User: A loop of bacterial ribonuclease HI carries an arginine that meets both an aspartate and an aromatic ring of a 71-residue minibinder. I want to understand that site and its surroundings.

Target: MKTEKPVREAVVFSDGASSGNPGPAGIGVVVIIGDKKIVLSEPIGNATNNVAEYSALIRGLETALKQRADAVNIRLDSELIVRQLNGVYRVKNEGLVPLYRKVCALLENFRSYNITHIPRTENSEADSLAKKAVQRVNR

Starting binder: QSEKELKADIEFLTTHIHRNRKLIARIFRILAEAKLSEEERERYMQQIPNIKGLIPELEKIIERKEEKLAQ

Advisor: That is target R90, met by binder D9 and F12. All structures and binding effects here are computed predictions, not experimental findings.

User: The first trial is L23Y/E33Y, in binder helix 1. L23 rests against target S112 and Y113, and E33 hydrogen-bonds through its backbone to target T3. Does this variant enhance binding?

Advisor: No, it sharply reduces predicted binding. No reliable pose emerges, so there are no new contacts to read. Tyrosine may be too bulky at 23, but either swap could be responsible.

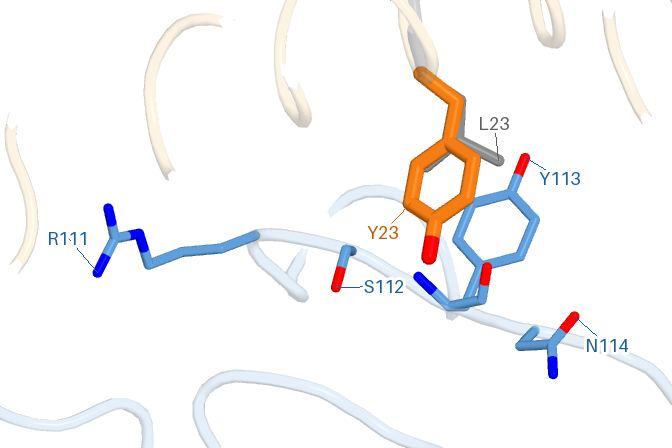
L23Y overlaid on the earlier pose, with the old side chain gray, the new one orange and target R111, S112, Y113 and N114 blue. Only one of the repeated predictions is pictured each time, with dashes for its possible hydrogen bonds; a bond that most other predictions lack is treated as absent in the text.

User: E33Q/R43Y changes binder E33 again, along with R43 in helix 2, which forms a salt bridge with target E9. Does it leave binding intact?

Advisor: No, it is predicted to impair binding severely, and the binder's placement becomes uncertain. Tyrosine cannot replace arginine's positive charge opposite target E9, which may contribute.

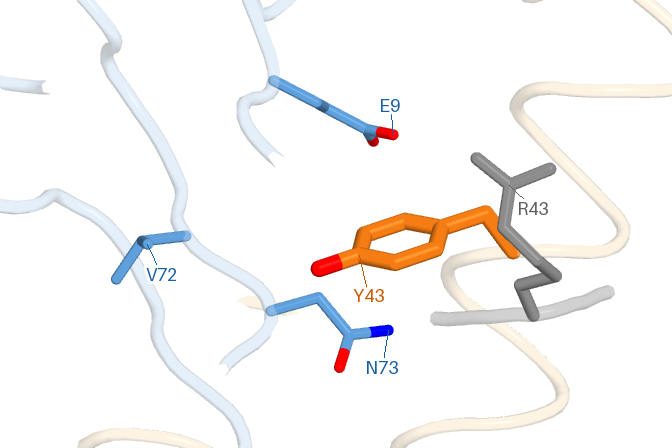
R43Y beside target E9, V72 and N73.

User: Binder A8 grazes target R90, loop residue A34 brushes the target's N-terminal stretch and R111, and Q47 lies against target N114. I'm worried A8M/A34P/Q47I might wreck binding. Should I be?

Advisor: Yes, binding is predicted to worsen greatly, with no dependable pose. Proline might distort the binder's loop, though the three swaps cannot be separated.

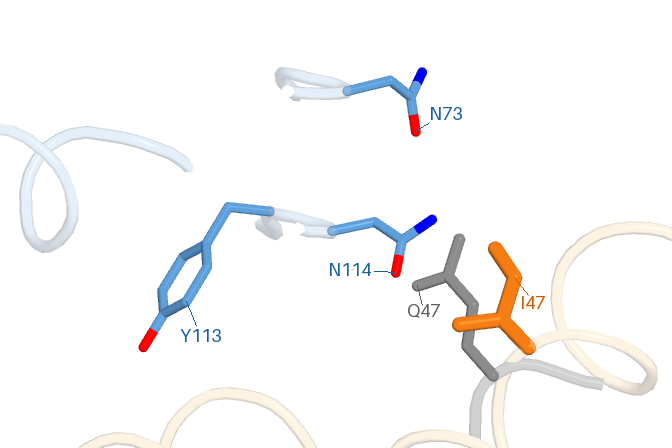
Q47I overlaid on the earlier pose, near target N73, Y113 and N114.

User: In binder helix 1, E5 skims target R90, D9 forms a salt bridge with it, and R19 hydrogen-bonds to target Y100 and touches C104. Does E5R/D9Y/R19L bind less or more avidly than the current lead?

Advisor: Far less avidly, by prediction, and no clear complex forms. Removing two acids and adding an arginine near target R90 plausibly turns attraction into repulsion.

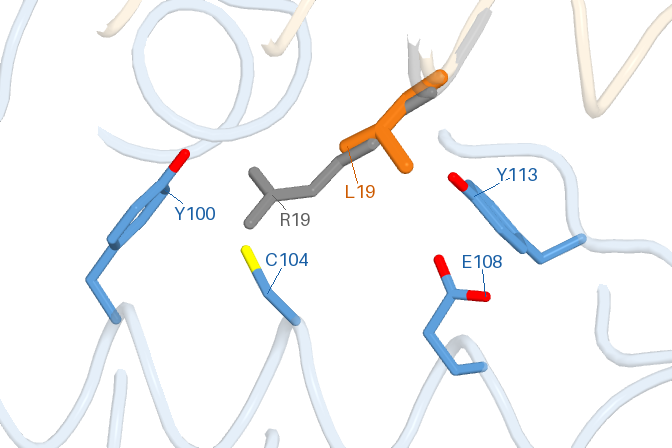
R19L overlaid on the earlier pose, near target Y100, C104 and E108.

User: D9Y/A32R/E33D replaces binder D9, the partner of target R90, along with A32, just reaching target M1 and K2, and E33, bonded to target T3. State how it alters the interaction.

Advisor: The predicted interaction is greatly diminished, so the starting design remains the current lead. The pose is unresolved, and the missing D9 salt bridge is again a suspect.

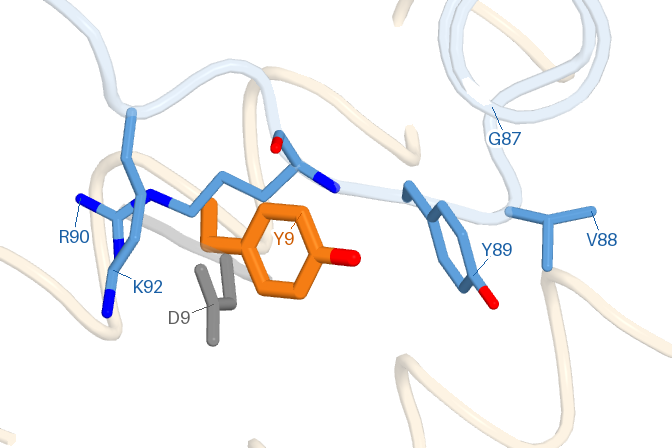
D9Y beside target V88, Y89 and R90.

User: Binder F12 nestles against target G87, Y89, R90 and Y100, while R19 meets target Y100 and C104. Does F12R/R19M enhance binding?

Advisor: Yes, it greatly enhances predicted binding and becomes the current lead. R12 hydrogen-bonds to the backbone of target G87 and leans on R90, and M19 keeps the contact with target C104. Binder L58 gains contact with target G87, while binder H16 loses its bond there. Methionine may suit the nonpolar cysteine better than a charged arginine does, but neither swap is tested alone.

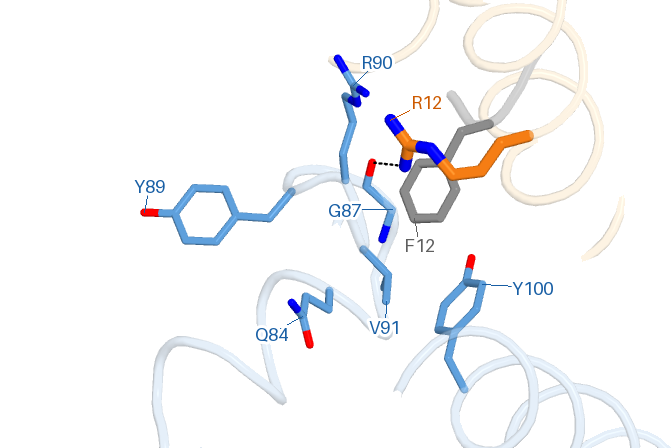
F12R among target G87, Y89, R90 and Y100.

User: R12F/R26K/I61L comes next. R12 has those contacts with target G87 and R90. Binder R26 pairs with target E108, bonds to the F110 backbone and lies along R111, while binder I61 grazes target V88. Is binding left intact?

Advisor: Yes, and it is predicted to improve, so all three swaps carry forward with M19. F12 fits against target G87, Y89, R90, V91 and Y100. K26 bonds to the backbones of target E108 and F110 and still touches R111, while L61 has no lasting contact. Binder A8 takes over from D9 in packing against target R90, and binder Q47 bonds to the backbone of target Y113. The ring's broad fit may help, which would suggest that M19 drove the previous gain.

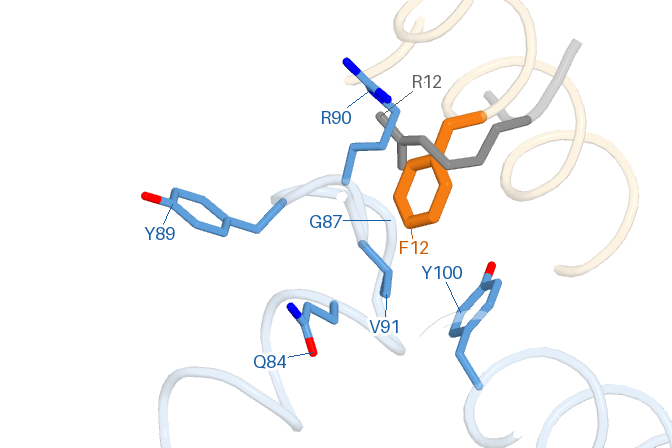
R12F among target G87, Y89, R90, V91 and Y100.

User: Binder A8 now sits against target R90, and A32 hardly reaches target K2. Should I worry that A8V/A32I might wreck binding?

Advisor: Yes, binding is predicted to worsen greatly. V8 and I32 keep the same neighbours, and binder D9 regains packing on target R90, but binder F12 loses target V91 and Q47 loses its bond to target Y113. These small shifts hardly explain the drop. Both new residues are beta-branched and might destabilize helix 1.

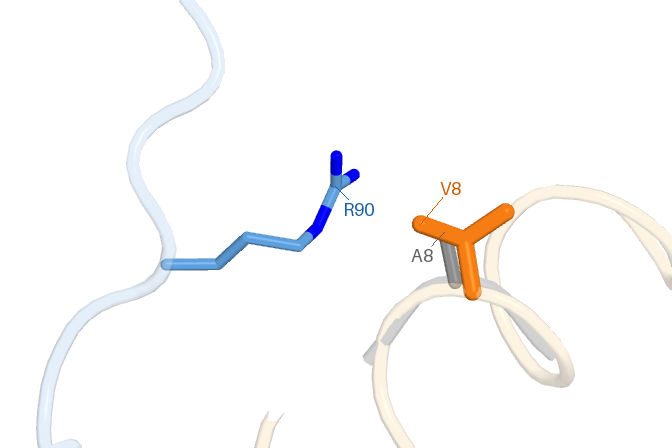
A8V beside target R90.

User: D9P/K22G removes the binder's salt bridges to target R90 and E108. Does it bind less or more avidly than the current lead?

Advisor: Much less avidly in the prediction, with no trustworthy pose. Beyond the lost charges, proline kinks helices and glycine loosens them, so helix 1 itself may suffer.

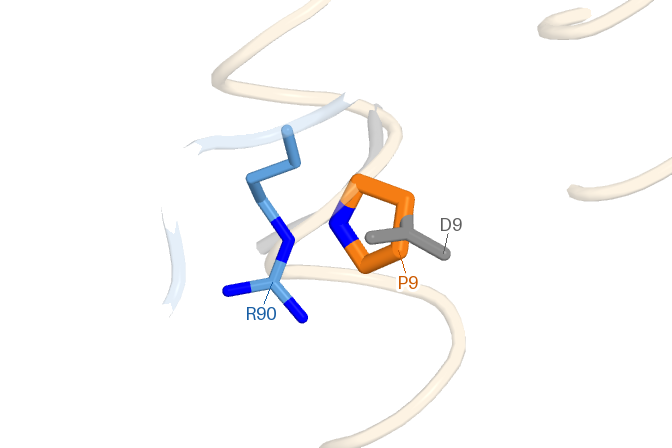
D9P overlaid on the earlier pose, near target R90.

User: Binder I30 touches target R111, A34 skims target E4, K5, V7 and R111, and L58 brushes target N86 through V88. State how I30F/A34W/L58I alters the interaction.

Advisor: The modelled interaction is diminished. F30 reaches target V7, R111 and S112, W34 covers target T3, K5, V7 and D70, and I58 meets target G87. However, binder L23 loses target S112, and binder K35 shifts its backbone pairing from target K5 to T3. The large rings may gain contacts by displacing better ones.

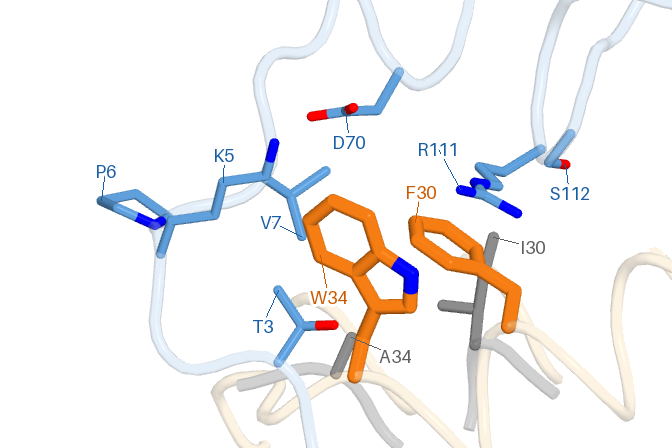
A34W and I30F among target T3, K5, V7, D70, R111 and S112.

User: Binder E5 only grazes target R90, and L31 has no consistent target contact. Does E5L/L31R enhance binding?

Advisor: No, it strongly reduces predicted binding and leaves the pose uncertain. The contacts don't explain this. Arginine at 31 might disturb the binder's own packing.

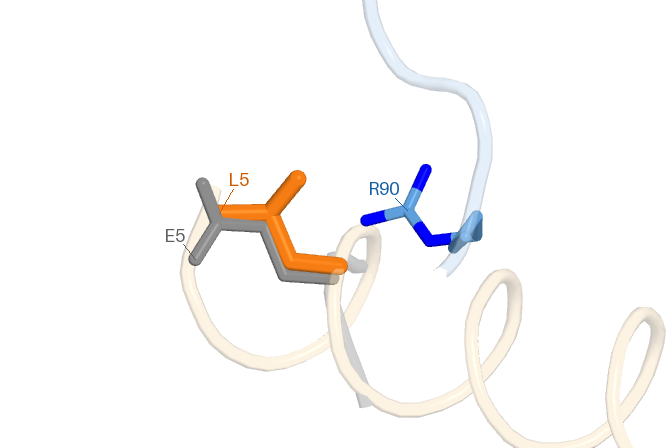
E5L overlaid on the earlier pose, near target R90.

User: Binder D9 pairs with target R90, and L13 lightly touches target G87. Does D9G/L13F leave binding intact?

Advisor: No, it is expected to impair binding badly, and no settled pose appears. Glycine gives up both charge and helix stability, and phenylalanine might crowd the target's loop.

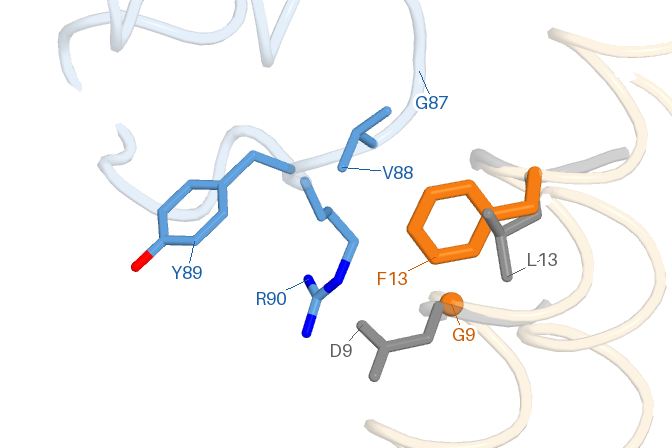
L13F and D9G overlaid on the earlier pose, near target G87, V88, Y89 and R90.

User: F12Q/I30Y replaces the binder's ring against the target's R90 loop and Y100, plus its isoleucine on target R111. I'm worried it might wreck binding. Should I be?

Advisor: Yes, binding is predicted to worsen sharply. Q12 keeps target R90 and Y100 and bonds to the V91 backbone, but gives up G87 and Y89. Y30 spreads over target V7, A71, R111 and S112, and binder E33 gains a salt bridge to target R111. These additions may not repay the lost aromatic packing, though a ring at 30 could itself be costly.

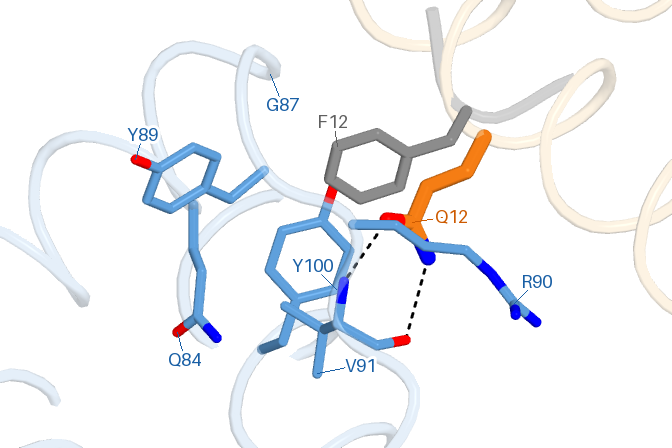
F12Q among target G87, Y89, R90, V91 and Y100.

User: Binder L13 makes only glancing contact with target G87, as A34 does with target E4, K5, V7 and R111. Does L13H/A34S bind less or more avidly than the current lead?

Advisor: More avidly, as predicted here, making it the current lead. H13 hydrogen-bonds to the backbone of target G87 and rests on V88, while S34 hydrogen-bonds to target R111. Binder L61 now reaches target V88, although Q47 loses its bond to target Y113. Each swap turns a marginal contact into a hydrogen bond with little added bulk, so either or both may help.

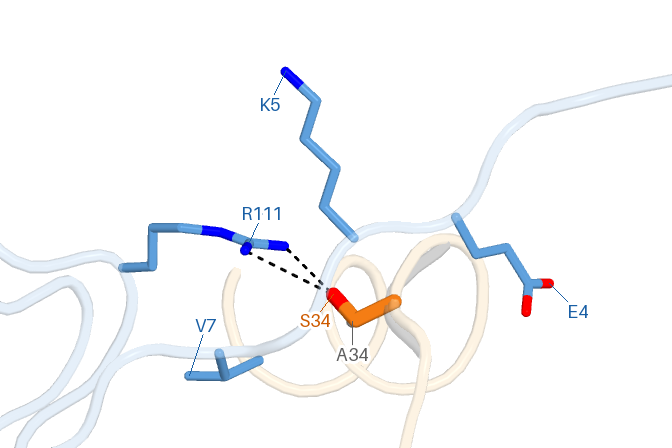
A34S beside target E4, K5, V7 and R111.

User: Binder H16 lies along target L85 through G87, bonding to the L85 backbone and to Y100. Binder A32 skims target K2, and K35 touches target E4 and K5, pairing backbones with the latter. State how H16N/A32L/K35R alters the interaction.

Advisor: It leaves the predicted interaction essentially unaltered, and the swaps are not kept. N16 retains target G87 and the Y100 bond, L32 has no stable contact, and R35 preserves the backbone pairing. A smaller polar residue may suffice at 16.

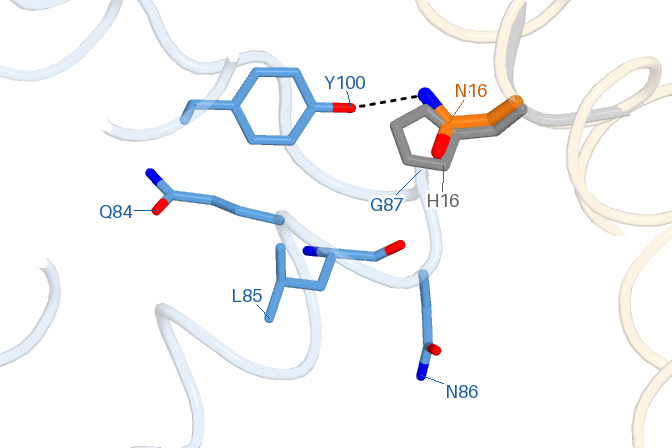
H16N beside target L85, N86, G87 and Y100.

User: K35R/L54H changes the same binder lysine beside target E4 and K5, plus L54 in helix 2, which touches target N86. Does it enhance binding?

Advisor: No, predicted binding is about the same, and the current lead stays. R35 still meets target E4 and pairs with K5, as suits a bond made by backbone atoms. H54 loses target N86, suggesting that contact matters little.

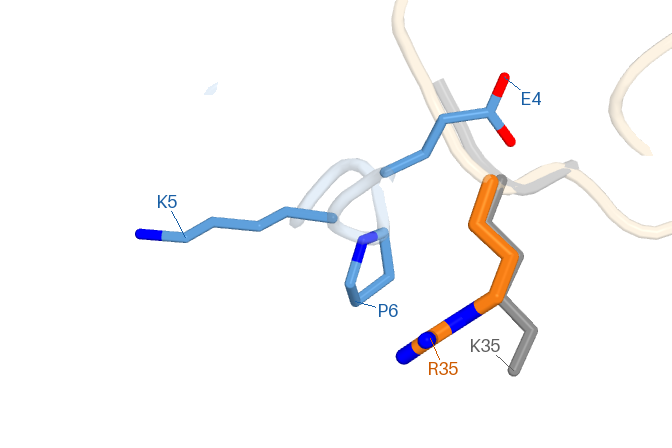
K35R beside target E4, K5 and P6.

User: In binder helix 2, E40 sits near the like charge of target E9, and L61 touches target V88. Does E40K/L61Y leave binding intact?

Advisor: Yes, computed binding is essentially untouched, and neither swap carries forward. K40 bonds to the backbone of target V7 and lies against E9, Y61 keeps target V88, and binder Q47 regains its bond to target Y113. Relieving the repulsion brings no evident gain, perhaps because water already screens those charges.

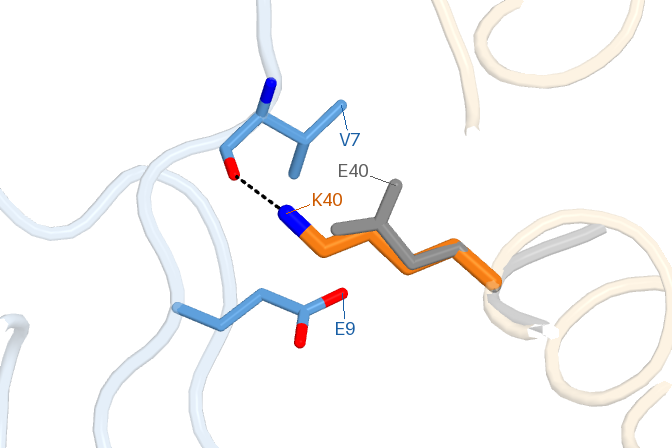
E40K beside target V7 and E9.

User: D9W/F12L replaces both the binder's salt bridge to target R90 and its ring against that loop and target Y100. Should I fear for binding?

Advisor: Yes, it is predicted to worsen drastically, with no credible pose. Tryptophan lacks the charge and leucine lacks the flat face, so the hold around target R90 probably weakens in two ways.

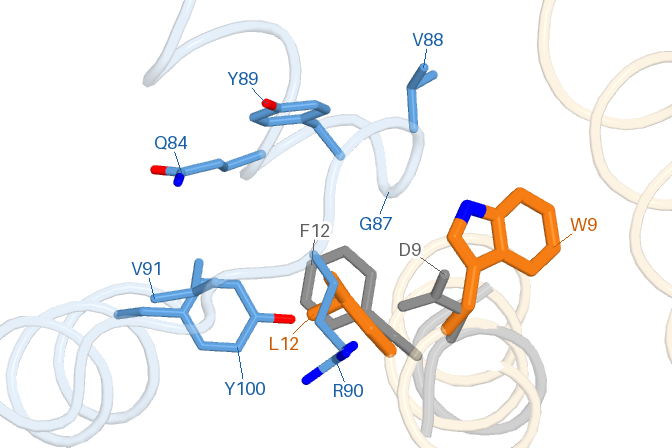
F12L and D9W overlaid on the earlier pose, near target G87, Y89, R90 and Y100.

User: Binder D9 pairs with target R90, while K26 bonds to the backbones of target E108 and F110 and touches R111. Does D9Y/K26Q bind less or more avidly than the current lead?

Advisor: Far less avidly, according to the prediction. The binder adopts a different pose, with Y9 just brushing target E42 and R59 and Q26 making no persistent contact. Losing two well-separated anchors may release helix 1 from its site.

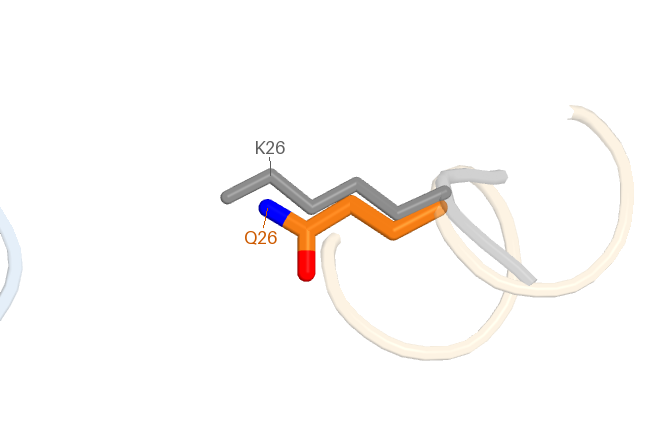
K26Q with the old binder overlaid on the new pose and no target residue close enough to draw.

User: Which design comes out best overall?

Advisor: The one carrying L13H/R19M/R26K/A34S/I61L, with F12 restored. It is predicted to bind far better than the start, and its interface is modelled with confidence.

Final binder: QSEKELKADIEFHTTHIHMNRKLIAKIFRILAESKLSEEERERYMQQIPNIKGLIPELEKLIERKEEKLAQ

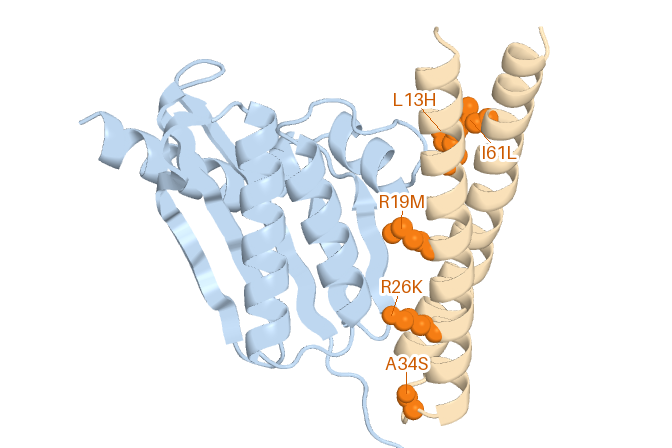
The whole final complex, with the target pale blue, the binder pale orange and side chains that differ from the start as orange spheres.

User: What does this target want from a binder?

Advisor: The predictions favor an interface carried mainly by helix 1, though the swaps always come in groups, so individual roles are inferred. Around the target's R90 loop, they favor a binder with small alanine at 8, aspartate at 9, phenylalanine at 12 and hydrogen-bonding side chains at 13 and 16. Further along, they favor methionine at 19 against target C104, leucine at 23 against target S112 and Y113, and lysine at 26 for the backbones of target E108 and F110. Isoleucine at 30 and serine at 34 flank target R111. Binder position 35 supplies backbone pairing with either lysine or arginine, and binder R43 balances target E9, while positions 40, 54 and 61 appear more forgiving.

The predictions argue against large rings at binder positions 23, 30 and 34, against adding proline, glycine or beta-branched residues to helix 1, and most consistently against giving up the aspartate that faces target R90.